Antibody Fv replacements against a TusA family protein

The target is a bacterial sulfurtransferase TusA family protein: MSSKDQTDSVKTAPSPSVEAATLVPDVRLDAGLSGCGELTLLIFQAMKQLAPGQTLEVLAYDLAASVDIPAWCRQTRNSLLITDLATRPQRFVIQKQR

The starting antibody Fv, numbered sequentially along each chain: VH: QVQLQESGPGLVKPSETLSLTCTVSGGSVTSSSYLWGWIRQPPGKGLEWIGSIYLGLIEYYNPSLKSRVTISVDTSKNQFSLKMNSMTAADTAVYYCARAGVEQPGDDEPDILLGFDYWGQGTLVTVSS VL: QSALTQPPSVSGAPGQRVAISCTGSSANIDADSEFHWYQQLPRTAPKLLIYGNSKRASGVPDRFSGSQSGTSASLVITGLQPEDEADYFCQSTINSITNIVFGTGTKVTVL

Here is the predicted structure of the unmutated complex.
């Protein structure tokens, strides 16, 4: 159970190339020069506008985003659909749940 | 006083990318009080919102156009820009940039649009062979 | 297809009252969204006329008034003047500031 949780970010997901090619997020946040504290405030501001089911794409240049964004999603109970740490900027897609 | 001015080519060939820039004077494109938008109007027709940018970083797009539109900001020049890919004759229109007020009623409530109070004079973009 | 429908045209004689409807539906327009109105004179940019359902923008005469009912709105022009001949657009939002929609537009003709 716990070992599957560590790999669930990539388990049995549809082909990344197909989903990435067809996913067009509803709102995009290009975080630019934002630091880690500013980034979560910007994500909050963008997410408060969304209806349930809508998606936010975040482009993050601060490498701490790989820790901060997943943590924010857990704390706020929003879904983290995509995490792409291999690109610069790093890319995240968050889905509003409530 | 705030002024907005569109700049860019007036003629674009089919399938090419439109690139327009709005230069803002008298206000900041990163202000939390305002949202900066692109709106177009085909000759003799109505207004269509293309997209907007808020805080210089958060991008909103018309669902019917979002697959081929990008809005960006250059804060050092106080400008925001529009790129629209795959232009067709149906995209011939006057393109406006405009500013809208944003009211923030609280952390638990969505923000409120107060209307577009300043507009550029518009630039005609013709898509023709 | 706009989620906000306006009559294509209305007309009135000078001094008369005209009303322009802006019809939305609860399926699209936010229940708490506000309506704004723009006047567009020929070959010019739109000009904000009414915002927040009923507030007049700076310099707008008091013969222009706006109102809202549910997901629909109305612009009324009393004491119609020749210079009021223009196109009029309503505007509101879908899902807050994330999706902005303009009405189909109404041409006001002064007879």
């Amino acid at each position: 159970m716990s070992s599957k949780d560590q790999t669930d970010s990539v388990k049995t997901a549809p082909s990344p190339s197909v989903e990435a090619a067809t996913l067009v997020p509803d709102v995009r946040l290009d975080a630019g020069l934002s630091g880690c504290g500013e980034l979560t405030l910007l994500i909050f501001q963008a997410m408060k506008q969304l209806a349930p089911g809508q998606t936010l794409e975040v482009l993050a240049y601060d490498l701490a985003a790989s820790v901060d964004i997943p943590a924010w999603c857990r704390q706020t109970r929003n879904s983290l659909l995509i995490t792409d740490l291999a690109t610069r900027p790093q890319r995240f897609v968050i889905q509003k749940q409530r | 006083q705030v002024q907005l001015q569109e700049s860019g080519p007036g003629l674009v060939k089919p399938s090419e990318t439109l690139s327009l820039t709005c230069t803002v004077s008298g206000g900041s494109v990163t202000s939390s009080s305002y949202l900066w938008g692109w709106i177009r109007q085909p000759p003799g027709k109505g207004l269509e919102w293309i997209g907007s940018i808020y805080l210089g970083l958060i991008e909103y797009y018309n669902p019917s156009l979002k697959s081929r539109v990008t809005i960006s900001v250059d804060t050092s020049k106080n400008q925001f820009s529009l790129k629209m890919n795959s232009m067709t004759a149906a995209d011939t229109a006057v393109y406006y940039c405009a500013r809208a007020g944003v009211e923030q009623p609280g952390d638990d409530e969505p923000d409120i649009l107060l209307g577009f109070d300043y507009w550029g004079q518009g630039t005609l973009v013709t898509v023709s062979s | 297809q706009s989620a906000l429908t306006q009559p294509p045209s209305v007309s009135g004689a000078p001094g008369q009252r005209v009303a322009i409807s802006c019809t939305g539906s609860s399926a699209n327009i936010d229940a708490d969204s506000e309506f704004h109105w723009y006047q567009q004179l020929p070959r010019t940019a739109p000009k904000l006329l009414i915002y927040g359902n009923s507030k007049r923008a700076s310099g707008v005469p008091d013969r222009f008034s706006g109102s809202q009912s549910g997901t629909s709105a109305s612009l009324v022009i009393t004491g119609l003047q020749p210079e009021d001949e223009a196109d009029y657009f309503c505007q509101s939002t879908i899902n807050s500031i994330t999706n902005i929609v303009f009405g189909t537009g109404t041409k006001v003709t002064v007879l």

Every structure here, and every change in binding, is a computer prediction and not a laboratory measurement.

What happens if two neighbours in CDR-H2 change together, VH Y54N and VH I58L? In the current lead, which is the starting design, VH Tyr54 only grazes target Gln45, while VH Ile58 lies against target Gln45 and Ala46 on a helix. The pair is predicted to be tolerated, with binding about level, and the current lead stays as it is. Asn54 has no steady contact with the target, and Leu58 rests against Leu29 and Ala46. Leucine is as greasy as isoleucine and similar in size, which probably explains why the swap costs little.

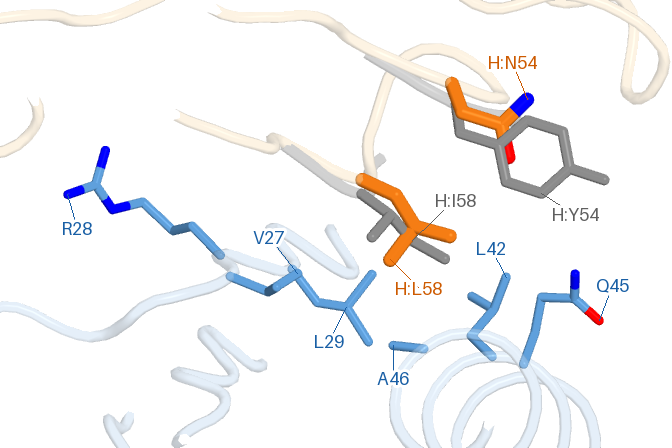
VH I58L and Y54N beside target Val27, Arg28, Leu29, Leu42, Gln45 and Ala46, with the old side chains in gray, the new ones in orange and the target in blue. In every panel, a dashed line is a polar contact in that particular model; the text follows the consensus of the predictions, so the two can differ.

Can the binder exchange two of its acids, through VH E59M in CDR-H2 and VH D111K in CDR-H3? VH Glu59 forms a salt bridge with target Arg28 on an edge strand and also pairs with it backbone to backbone, although target Asp30 lies close by with the same charge. VH Asp111 forms a salt bridge with target Lys48 and hydrogen bonds with Gln45 and Gln49. The modelled interface deteriorates sharply, so neither replacement is kept. Met59 retains the backbone pairing, but both salt bridges are gone, and Lys111 only rests against Gln49. Methionine has no charge to offer Arg28, and a lysine facing Lys48 should be repelled. The two effects cannot be separated here.

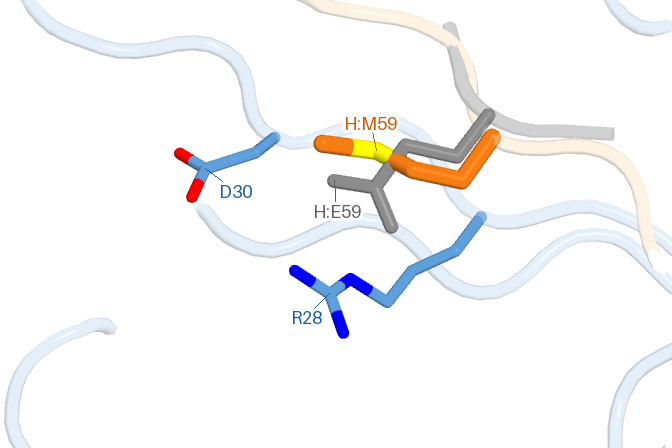
VH E59M beside target Arg28 and Asp30.

Would a neutral side chain serve at the CDR-H3 position alone, as in VH D111Q? The aspartate holds the same contacts as before: the salt bridge with target Lys48, hydrogen bonds to Gln45 and Gln49, and a further bond from its own backbone to Gln49. Predicted affinity falls by a large margin, and the current lead is unchanged. Gln111 still bonds to Gln49 and lies against it, but the link to Gln45, the salt bridge and the backbone bond disappear. Nearby, VH Asp107 no longer rests against target Phe44. With so many contacts lost at once, the model does not show which one matters most.

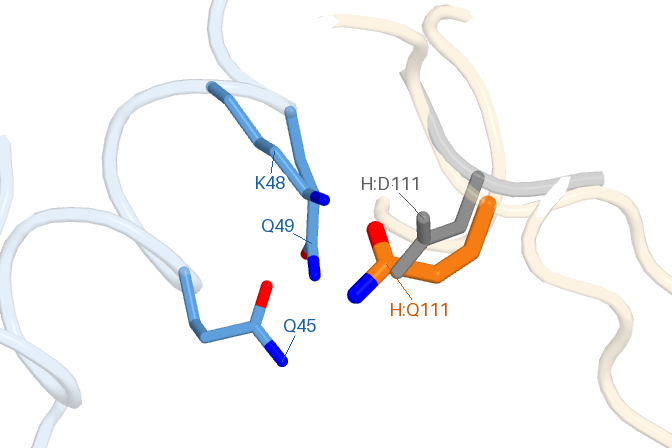
VH D111Q beside target Gln45, Lys48 and Gln49.

If the charge stays but the side chain shortens, as in VH E59D, what follows? In the current lead, VH Glu59 reaches target Arg28 with a salt bridge and close packing. This mutant is less likely to bind, by the model, and the glutamate stays. Asp59 keeps only the backbone pairing with Arg28. Aspartate carries the same charge on a side chain one carbon shorter, so it probably falls short of the arginine.

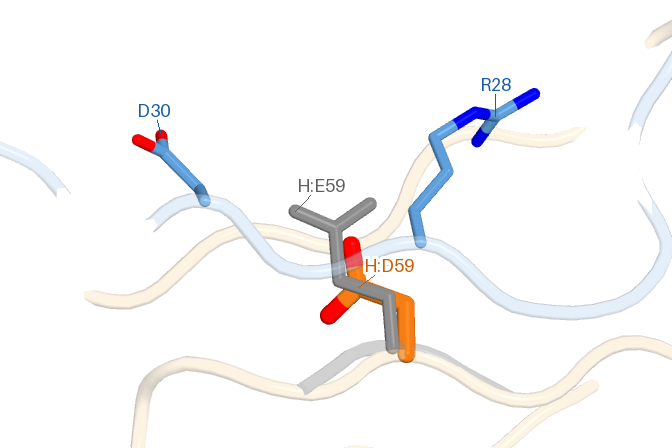
VH E59D beside target Arg28 and Asp30.

What do VH I58P in CDR-H2 and VL N95Y in CDR-L3 do together? VH Ile58 sits against target Gln45 and Ala46, while VL Asn95 makes only glancing contact with Gln49, Ala51 and Gln54. The pair is predicted to be strongly damaging, and the current lead stands. The model cannot place either new residue reliably, so there are no new contacts to interpret. Proline stiffens the backbone and cannot donate a backbone hydrogen bond, which may disturb this strand-like stretch, but the tyrosine could share the blame.

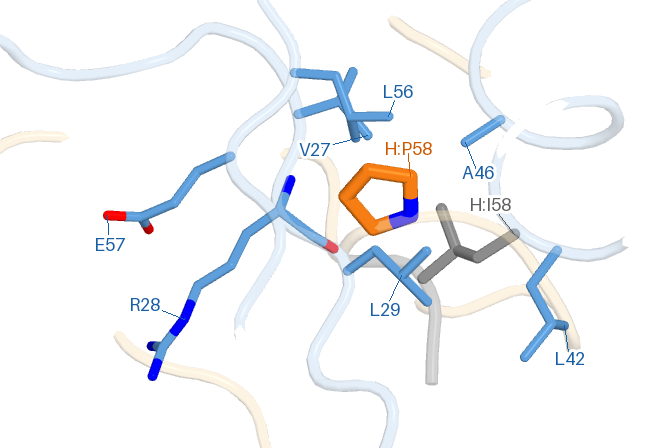
VH I58P laid onto the earlier design's pose, beside target Val27, Arg28, Leu29, Leu42, Ala46, Leu56 and Glu57.

How does the tip of CDR-H3 respond to VH D107Y with VH P110Q? VH Asp107 rests against target Phe44, and VH Pro110 only skims Lys48 and Gln49. Predicted affinity stays about where it was, and neither replacement is carried forward. Tyr107 still covers Phe44 and gains a backbone bond to Lys48, where VH Gly106 loses one. Gln110 forms side-chain hydrogen bonds to the backbone of Lys48 and Gln49. The extra bonds bring no predicted gain, and the contacts do not explain why.

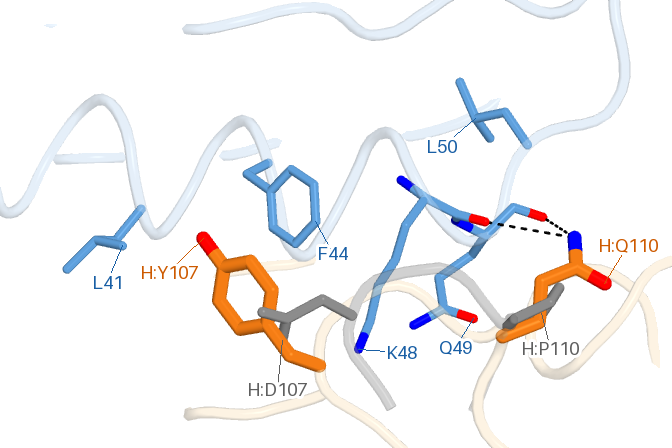
VH P110Q and D107Y beside target Leu41, Phe44, Lys48, Gln49 and Leu50.

What if a CDR-H2 side chain is removed altogether, with VH Y60G? VH Tyr60 lies against target Val27 on the edge strand. The modelled interface deteriorates, and the tyrosine remains. Gly60 has no steady contact with the target, and VH Asp111 also loses its backbone bond to Gln49 and its packing there. With no side chain, glycine leaves Val27 without its aromatic partner, which is the likeliest reason for the loss.

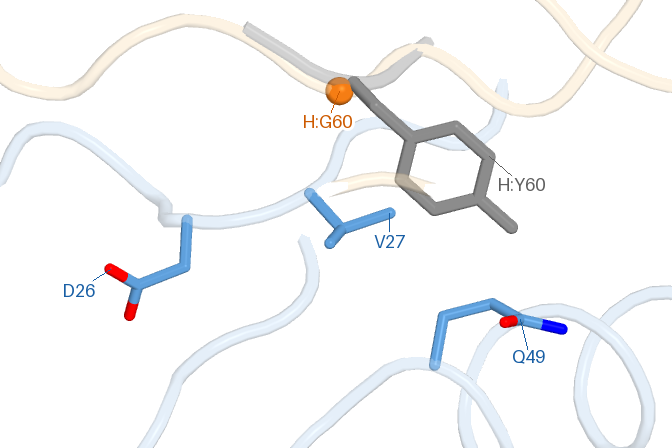
VH Y60G beside target Asp26, Val27 and Gln49.

Can CDR-H2 and CDR-L3 take more polar residues, in the form of VH I58R and VL T98N? VH Ile58 sits against target Gln45 and Ala46, and VL Thr98 lies against Val27 and Gln49. This mutant is far less likely to bind, by the model, and both original residues stay. Neither Arg58 nor Asn98 is placed with confidence, so their contacts cannot be read. A long charged side chain probably fits poorly where isoleucine meets greasy surface, though the asparagine may contribute too.

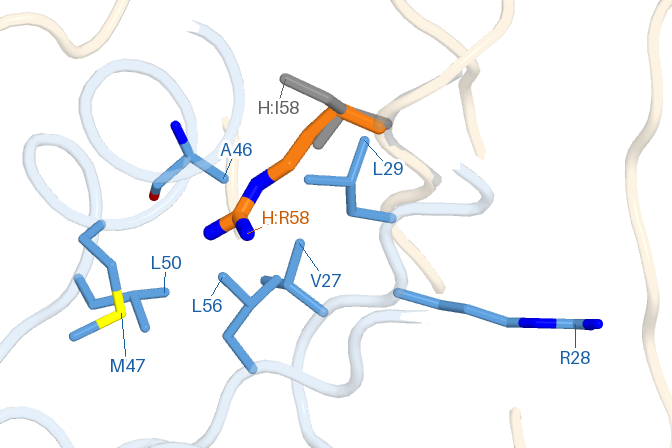
VH I58R laid onto the earlier design's pose, beside target Val27, Arg28, Leu29, Ala46, Met47, Leu50 and Leu56.

Does the tip of CDR-H3 behave differently with a flexible greasy residue, in VH D107M with VH P110Q? Once more, VH Asp107 rests against target Phe44 and VH Pro110 only skims Lys48 and Gln49. The pair is predicted to be tolerated, with no clear change, and the current lead holds. Met107 stays against Phe44, and Gln110 bonds through its side chain to the backbone of Gln49. Acid, tyrosine and methionine can all lie against this phenylalanine, so the position seems undemanding.

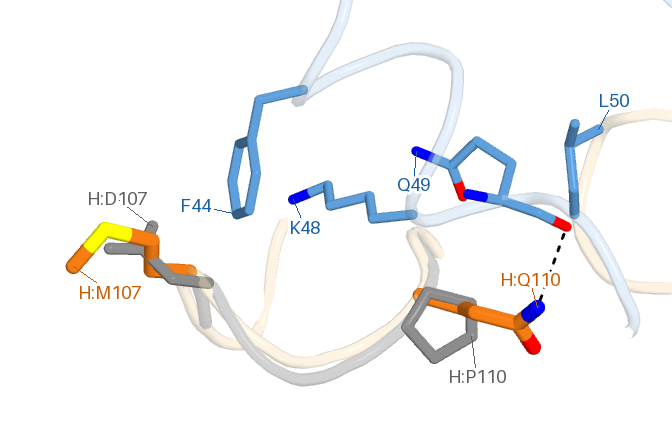
VH P110Q and D107M beside target Phe44, Lys48, Gln49 and Leu50.

What does the hydroxyl of VH Tyr60 contribute, if VH Y60F removes it? The tyrosine's one listed contact is with target Val27. The modelled interface improves, and Phe60 joins the current lead. The new ring lies against both Val27 and Gln49. Phenylalanine keeps the aromatic ring but drops a polar group, which probably suits the greasy valine better.

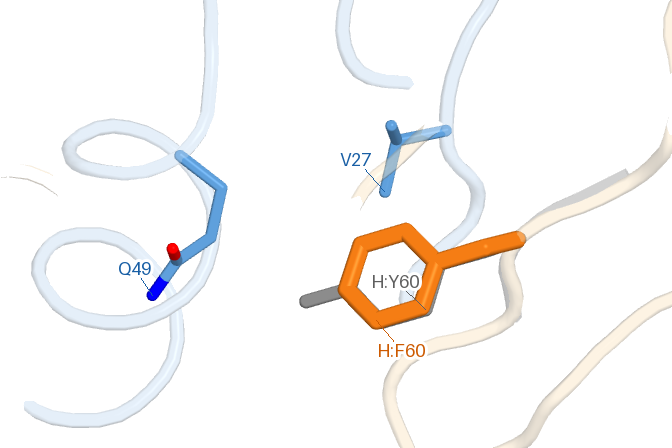
VH Y60F beside target Val27 and Gln49.

How do VH L55R in CDR-H2 and VH D111Y in CDR-H3 fare together? VH Leu55 rests against target Gln45, and VH Asp111 holds Lys48 by a salt bridge and Gln49 by hydrogen bonds. Predicted affinity falls, and neither replacement is adopted. Arg55 bonds to Gln45, while Tyr111 lies against Lys48 and Gln49 and keeps the backbone bond to Gln49. The salt bridge is lost, as are the contacts of VH Ile58 with Gln45 and VH Asp107 with Phe44. Tyrosine cannot replace the aspartate's charge, but the arginine may be equally responsible.

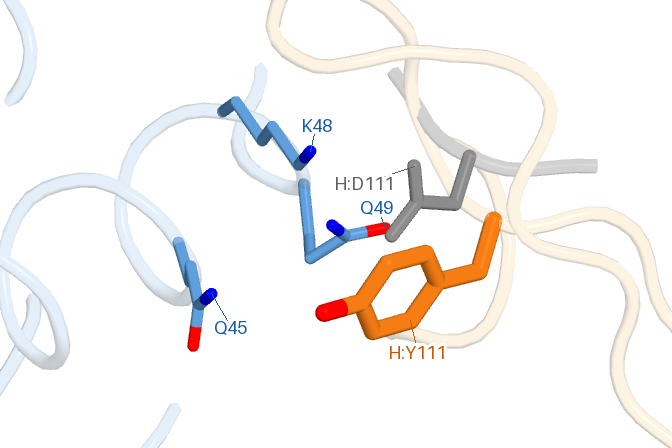
VH D111Y beside target Gln45, Lys48 and Gln49.

What comes of VH V29I in CDR-H1 joined to VH L57R in CDR-H2? VH Val29 has no steady contact with the target. VH Leu57 pairs backbone to backbone with target Asp30 and lies against Ala31 and Leu42. This mutant is more likely to bind, by the model, so Ile29 and Arg57 join Phe60 in the current lead. Ile29 still makes no steady contact. Arg57 keeps all the old contacts, packs against Asp30 and adds a side-chain hydrogen bond to that residue's backbone. A positive side chain should suit the neighbourhood of an aspartate, though the pair was not tested apart.

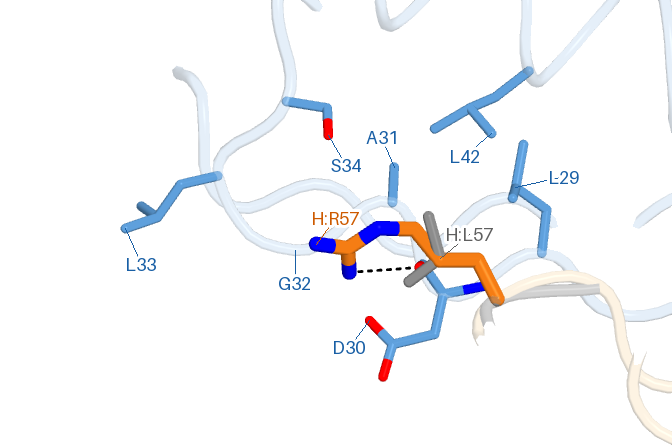
VH L57R beside target Leu29, Asp30, Ala31, Gly32, Leu33, Ser34 and Leu42.

Does CDR-L3 need its polar pair, or will VL N95S with VL S96I do? In the current lead, VL Asn95 hydrogen bonds to target Gln54 and to the backbone of Gln49, and VL Ser96 bonds to Gln49 and rests against it. Predicted affinity is essentially unmoved, and the current lead stays. Ser95 keeps only the bond to Gln54, and Ile96 just brushes Gln49. Meanwhile VL Thr98 regains its packing on Val27 and Gln49, which may offset those losses.

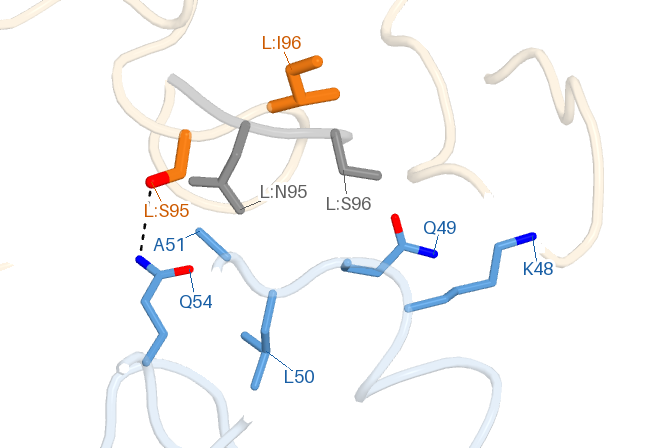
VL N95S and S96I beside target Lys48, Gln49, Leu50, Ala51 and Gln54.

What if the acid at the CDR-H3 tip becomes a base, in VH D107K, alongside VH Y54T in CDR-H2? VH Asp107 rests against target Phe44, and VH Tyr54 makes slight contact with Gln45. The model finds no real difference, and neither replacement is kept. Lys107 still lies against Phe44, and Thr54 has no steady contact. Lysine's long carbon chain can cover an aromatic ring, which may be why reversing the charge matters so little here.

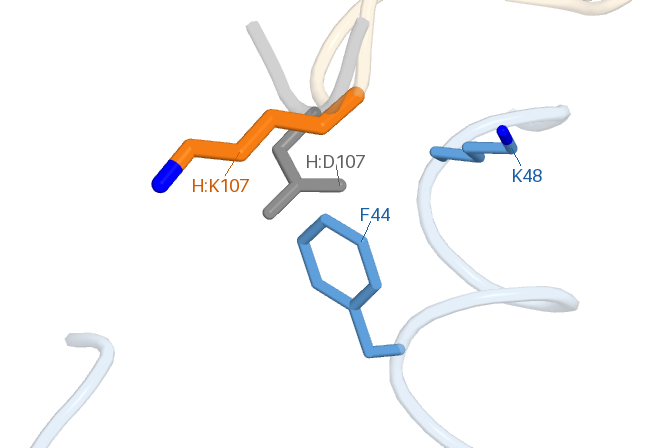
VH D107K beside target Phe44 and Lys48.

What happens when VH F60Y restores the earlier tyrosine while VL N95H puts a ring into CDR-L3? VH Phe60 lies against target Val27 and Gln49, and VL Asn95 bonds to Gln54 and to the backbone of Gln49. The combination is predicted to be tolerated, roughly matching the current lead, which keeps Phe60 and Asn95. Tyr60 is back to touching Val27 alone. His95 keeps the bond to the backbone of Gln49, loses Gln54 and rests against Ala51. One change could be masking the other, and the contacts cannot settle it.

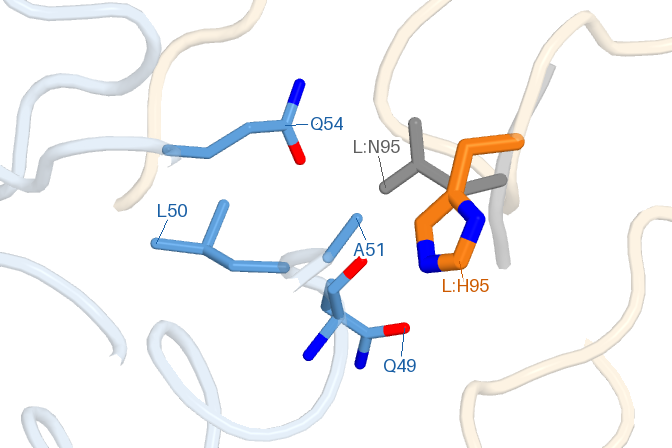
VL N95H beside target Gln49, Leu50, Ala51 and Gln54.

And if VL N95H is instead combined with VH E109Q in CDR-H3? VH Glu109 makes a backbone hydrogen bond to target Lys48, and VL Asn95 has the same bonds to Gln49 and Gln54. The modelled interface improves, and both Gln109 and His95 enter the current lead. His95 bonds to the backbone of Gln49 and Ala51 and lies against Leu50 and Ala51, while Gln109 has only a light touch on Lys48. The larger histidine probably covers more of this loop than asparagine does, but the share due to Gln109 is unknown.

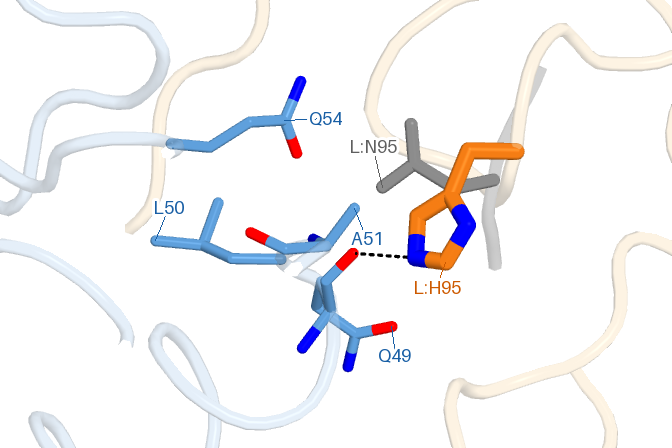
VL N95H beside target Gln49, Leu50, Ala51 and Gln54.

Can CDR-H3 trade two acids for greasy residues, through VH D108V and VH D111L? VH Asp108 rests against target Phe44, and VH Asp111 has its salt bridge with Lys48 and its bonds to Gln49. Predicted affinity is about even, and the current lead keeps both aspartates. Val108 touches Phe44 and Lys48 only lightly. Leu111 loses the salt bridge but keeps the backbone bond to Gln49 and the packing there. So losing the charge at 111 need not be costly in every setting, although Val108 may be compensating.

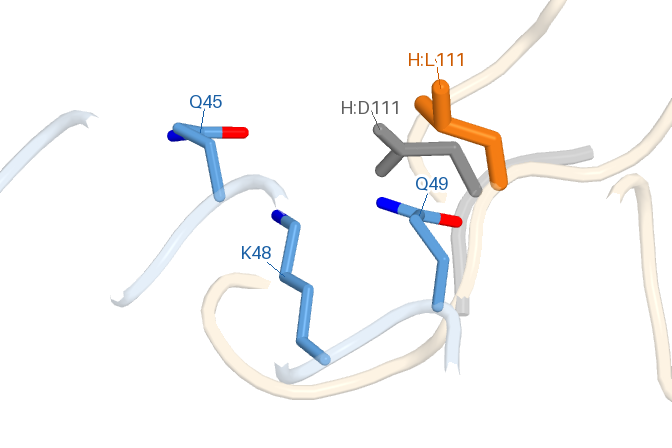
VH D111L beside target Gln45, Lys48 and Gln49.

How does the current lead take VH I58M in CDR-H2 with VH Q109W in CDR-H3? VH Ile58 sits against target Gln45 and Ala46, and VH Gln109 makes slight contact with Lys48. The pair is predicted to be severely damaging, and the current lead is retained. Met58 touches only Ala46, and Trp109 moves in against Gln45. VH Leu55 loses Gln45, and VH Arg57 loses Leu42. The bulky tryptophan may be crowding its neighbours, but methionine's floppier chain could also be at fault.

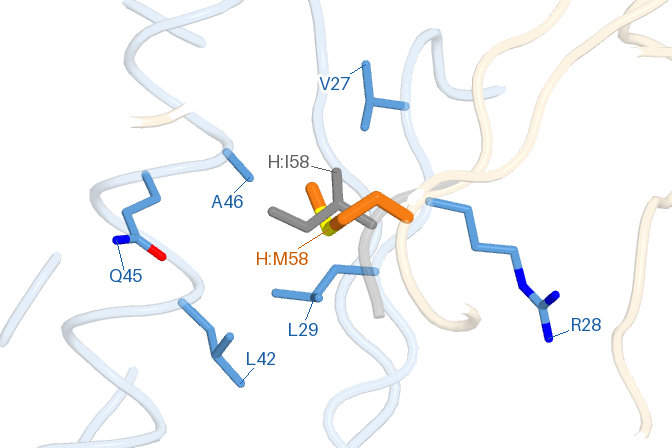
VH I58M beside target Val27, Arg28, Leu29, Leu42, Gln45 and Ala46.

The best design overall is therefore the lead carrying VH V29I, L57R, Y60F and E109Q with VL N95H. By the model, it is far more likely to bind than the starting design: VH: QVQLQESGPGLVKPSETLSLTCTVSGGSITSSSYLWGWIRQPPGKGLEWIGSIYLGRIEFYNPSLKSRVTISVDTSKNQFSLKMNSMTAADTAVYYCARAGVEQPGDDQPDILLGFDYWGQGTLVTVSS VL: QSALTQPPSVSGAPGQRVAISCTGSSANIDADSEFHWYQQLPRTAPKLLIYGNSKRASGVPDRFSGSQSGTSASLVITGLQPEDEADYFCQSTIHSITNIVFGTGTKVTVL

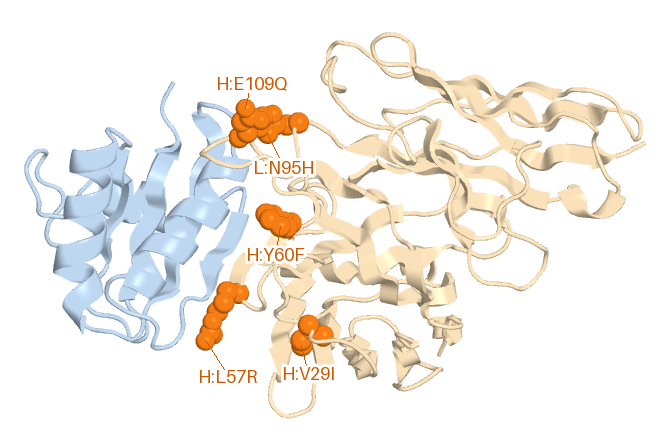
The whole complex, with the target in pale blue, the binder in pale orange and the side chains that differ from the start as orange spheres.

What does this target seem to want from a binder? The predictions favor a CDR-H2 that runs along the target's edge strand and also reaches its helix. At VH 58 they favor a compact greasy residue: leucine is tolerated in place of isoleucine, while every pair containing proline, arginine or methionine there fares far worse. At VH 59 they favor glutamate, long enough and negative enough to hold Arg28; aspartate alone is worse. At VH 60 they favor an aromatic ring against Val27, with phenylalanine ahead of tyrosine and glycine worse. Arginine at VH 57, beside Asp30, looks favorable, though it was tested only with V29I.

In CDR-H3, aspartate at VH 111 is the safest choice opposite Lys48 and Gln49. Glutamine alone is far worse, and lysine and tyrosine appear only in losing pairs, yet leucine is tolerated alongside D108V, so the charge is not an absolute need. VH 107, against Phe44, accepts acidic, basic, aromatic and greasy residues alike in the pairs tried. In CDR-L3, histidine at VL 95 looks useful against the loop at Leu50 and Ala51, with its credit shared with E109Q. What the predictions advise against most clearly is shortening Glu59, emptying VH 60 or swapping Asp111 for glutamine, since each of these was tested alone.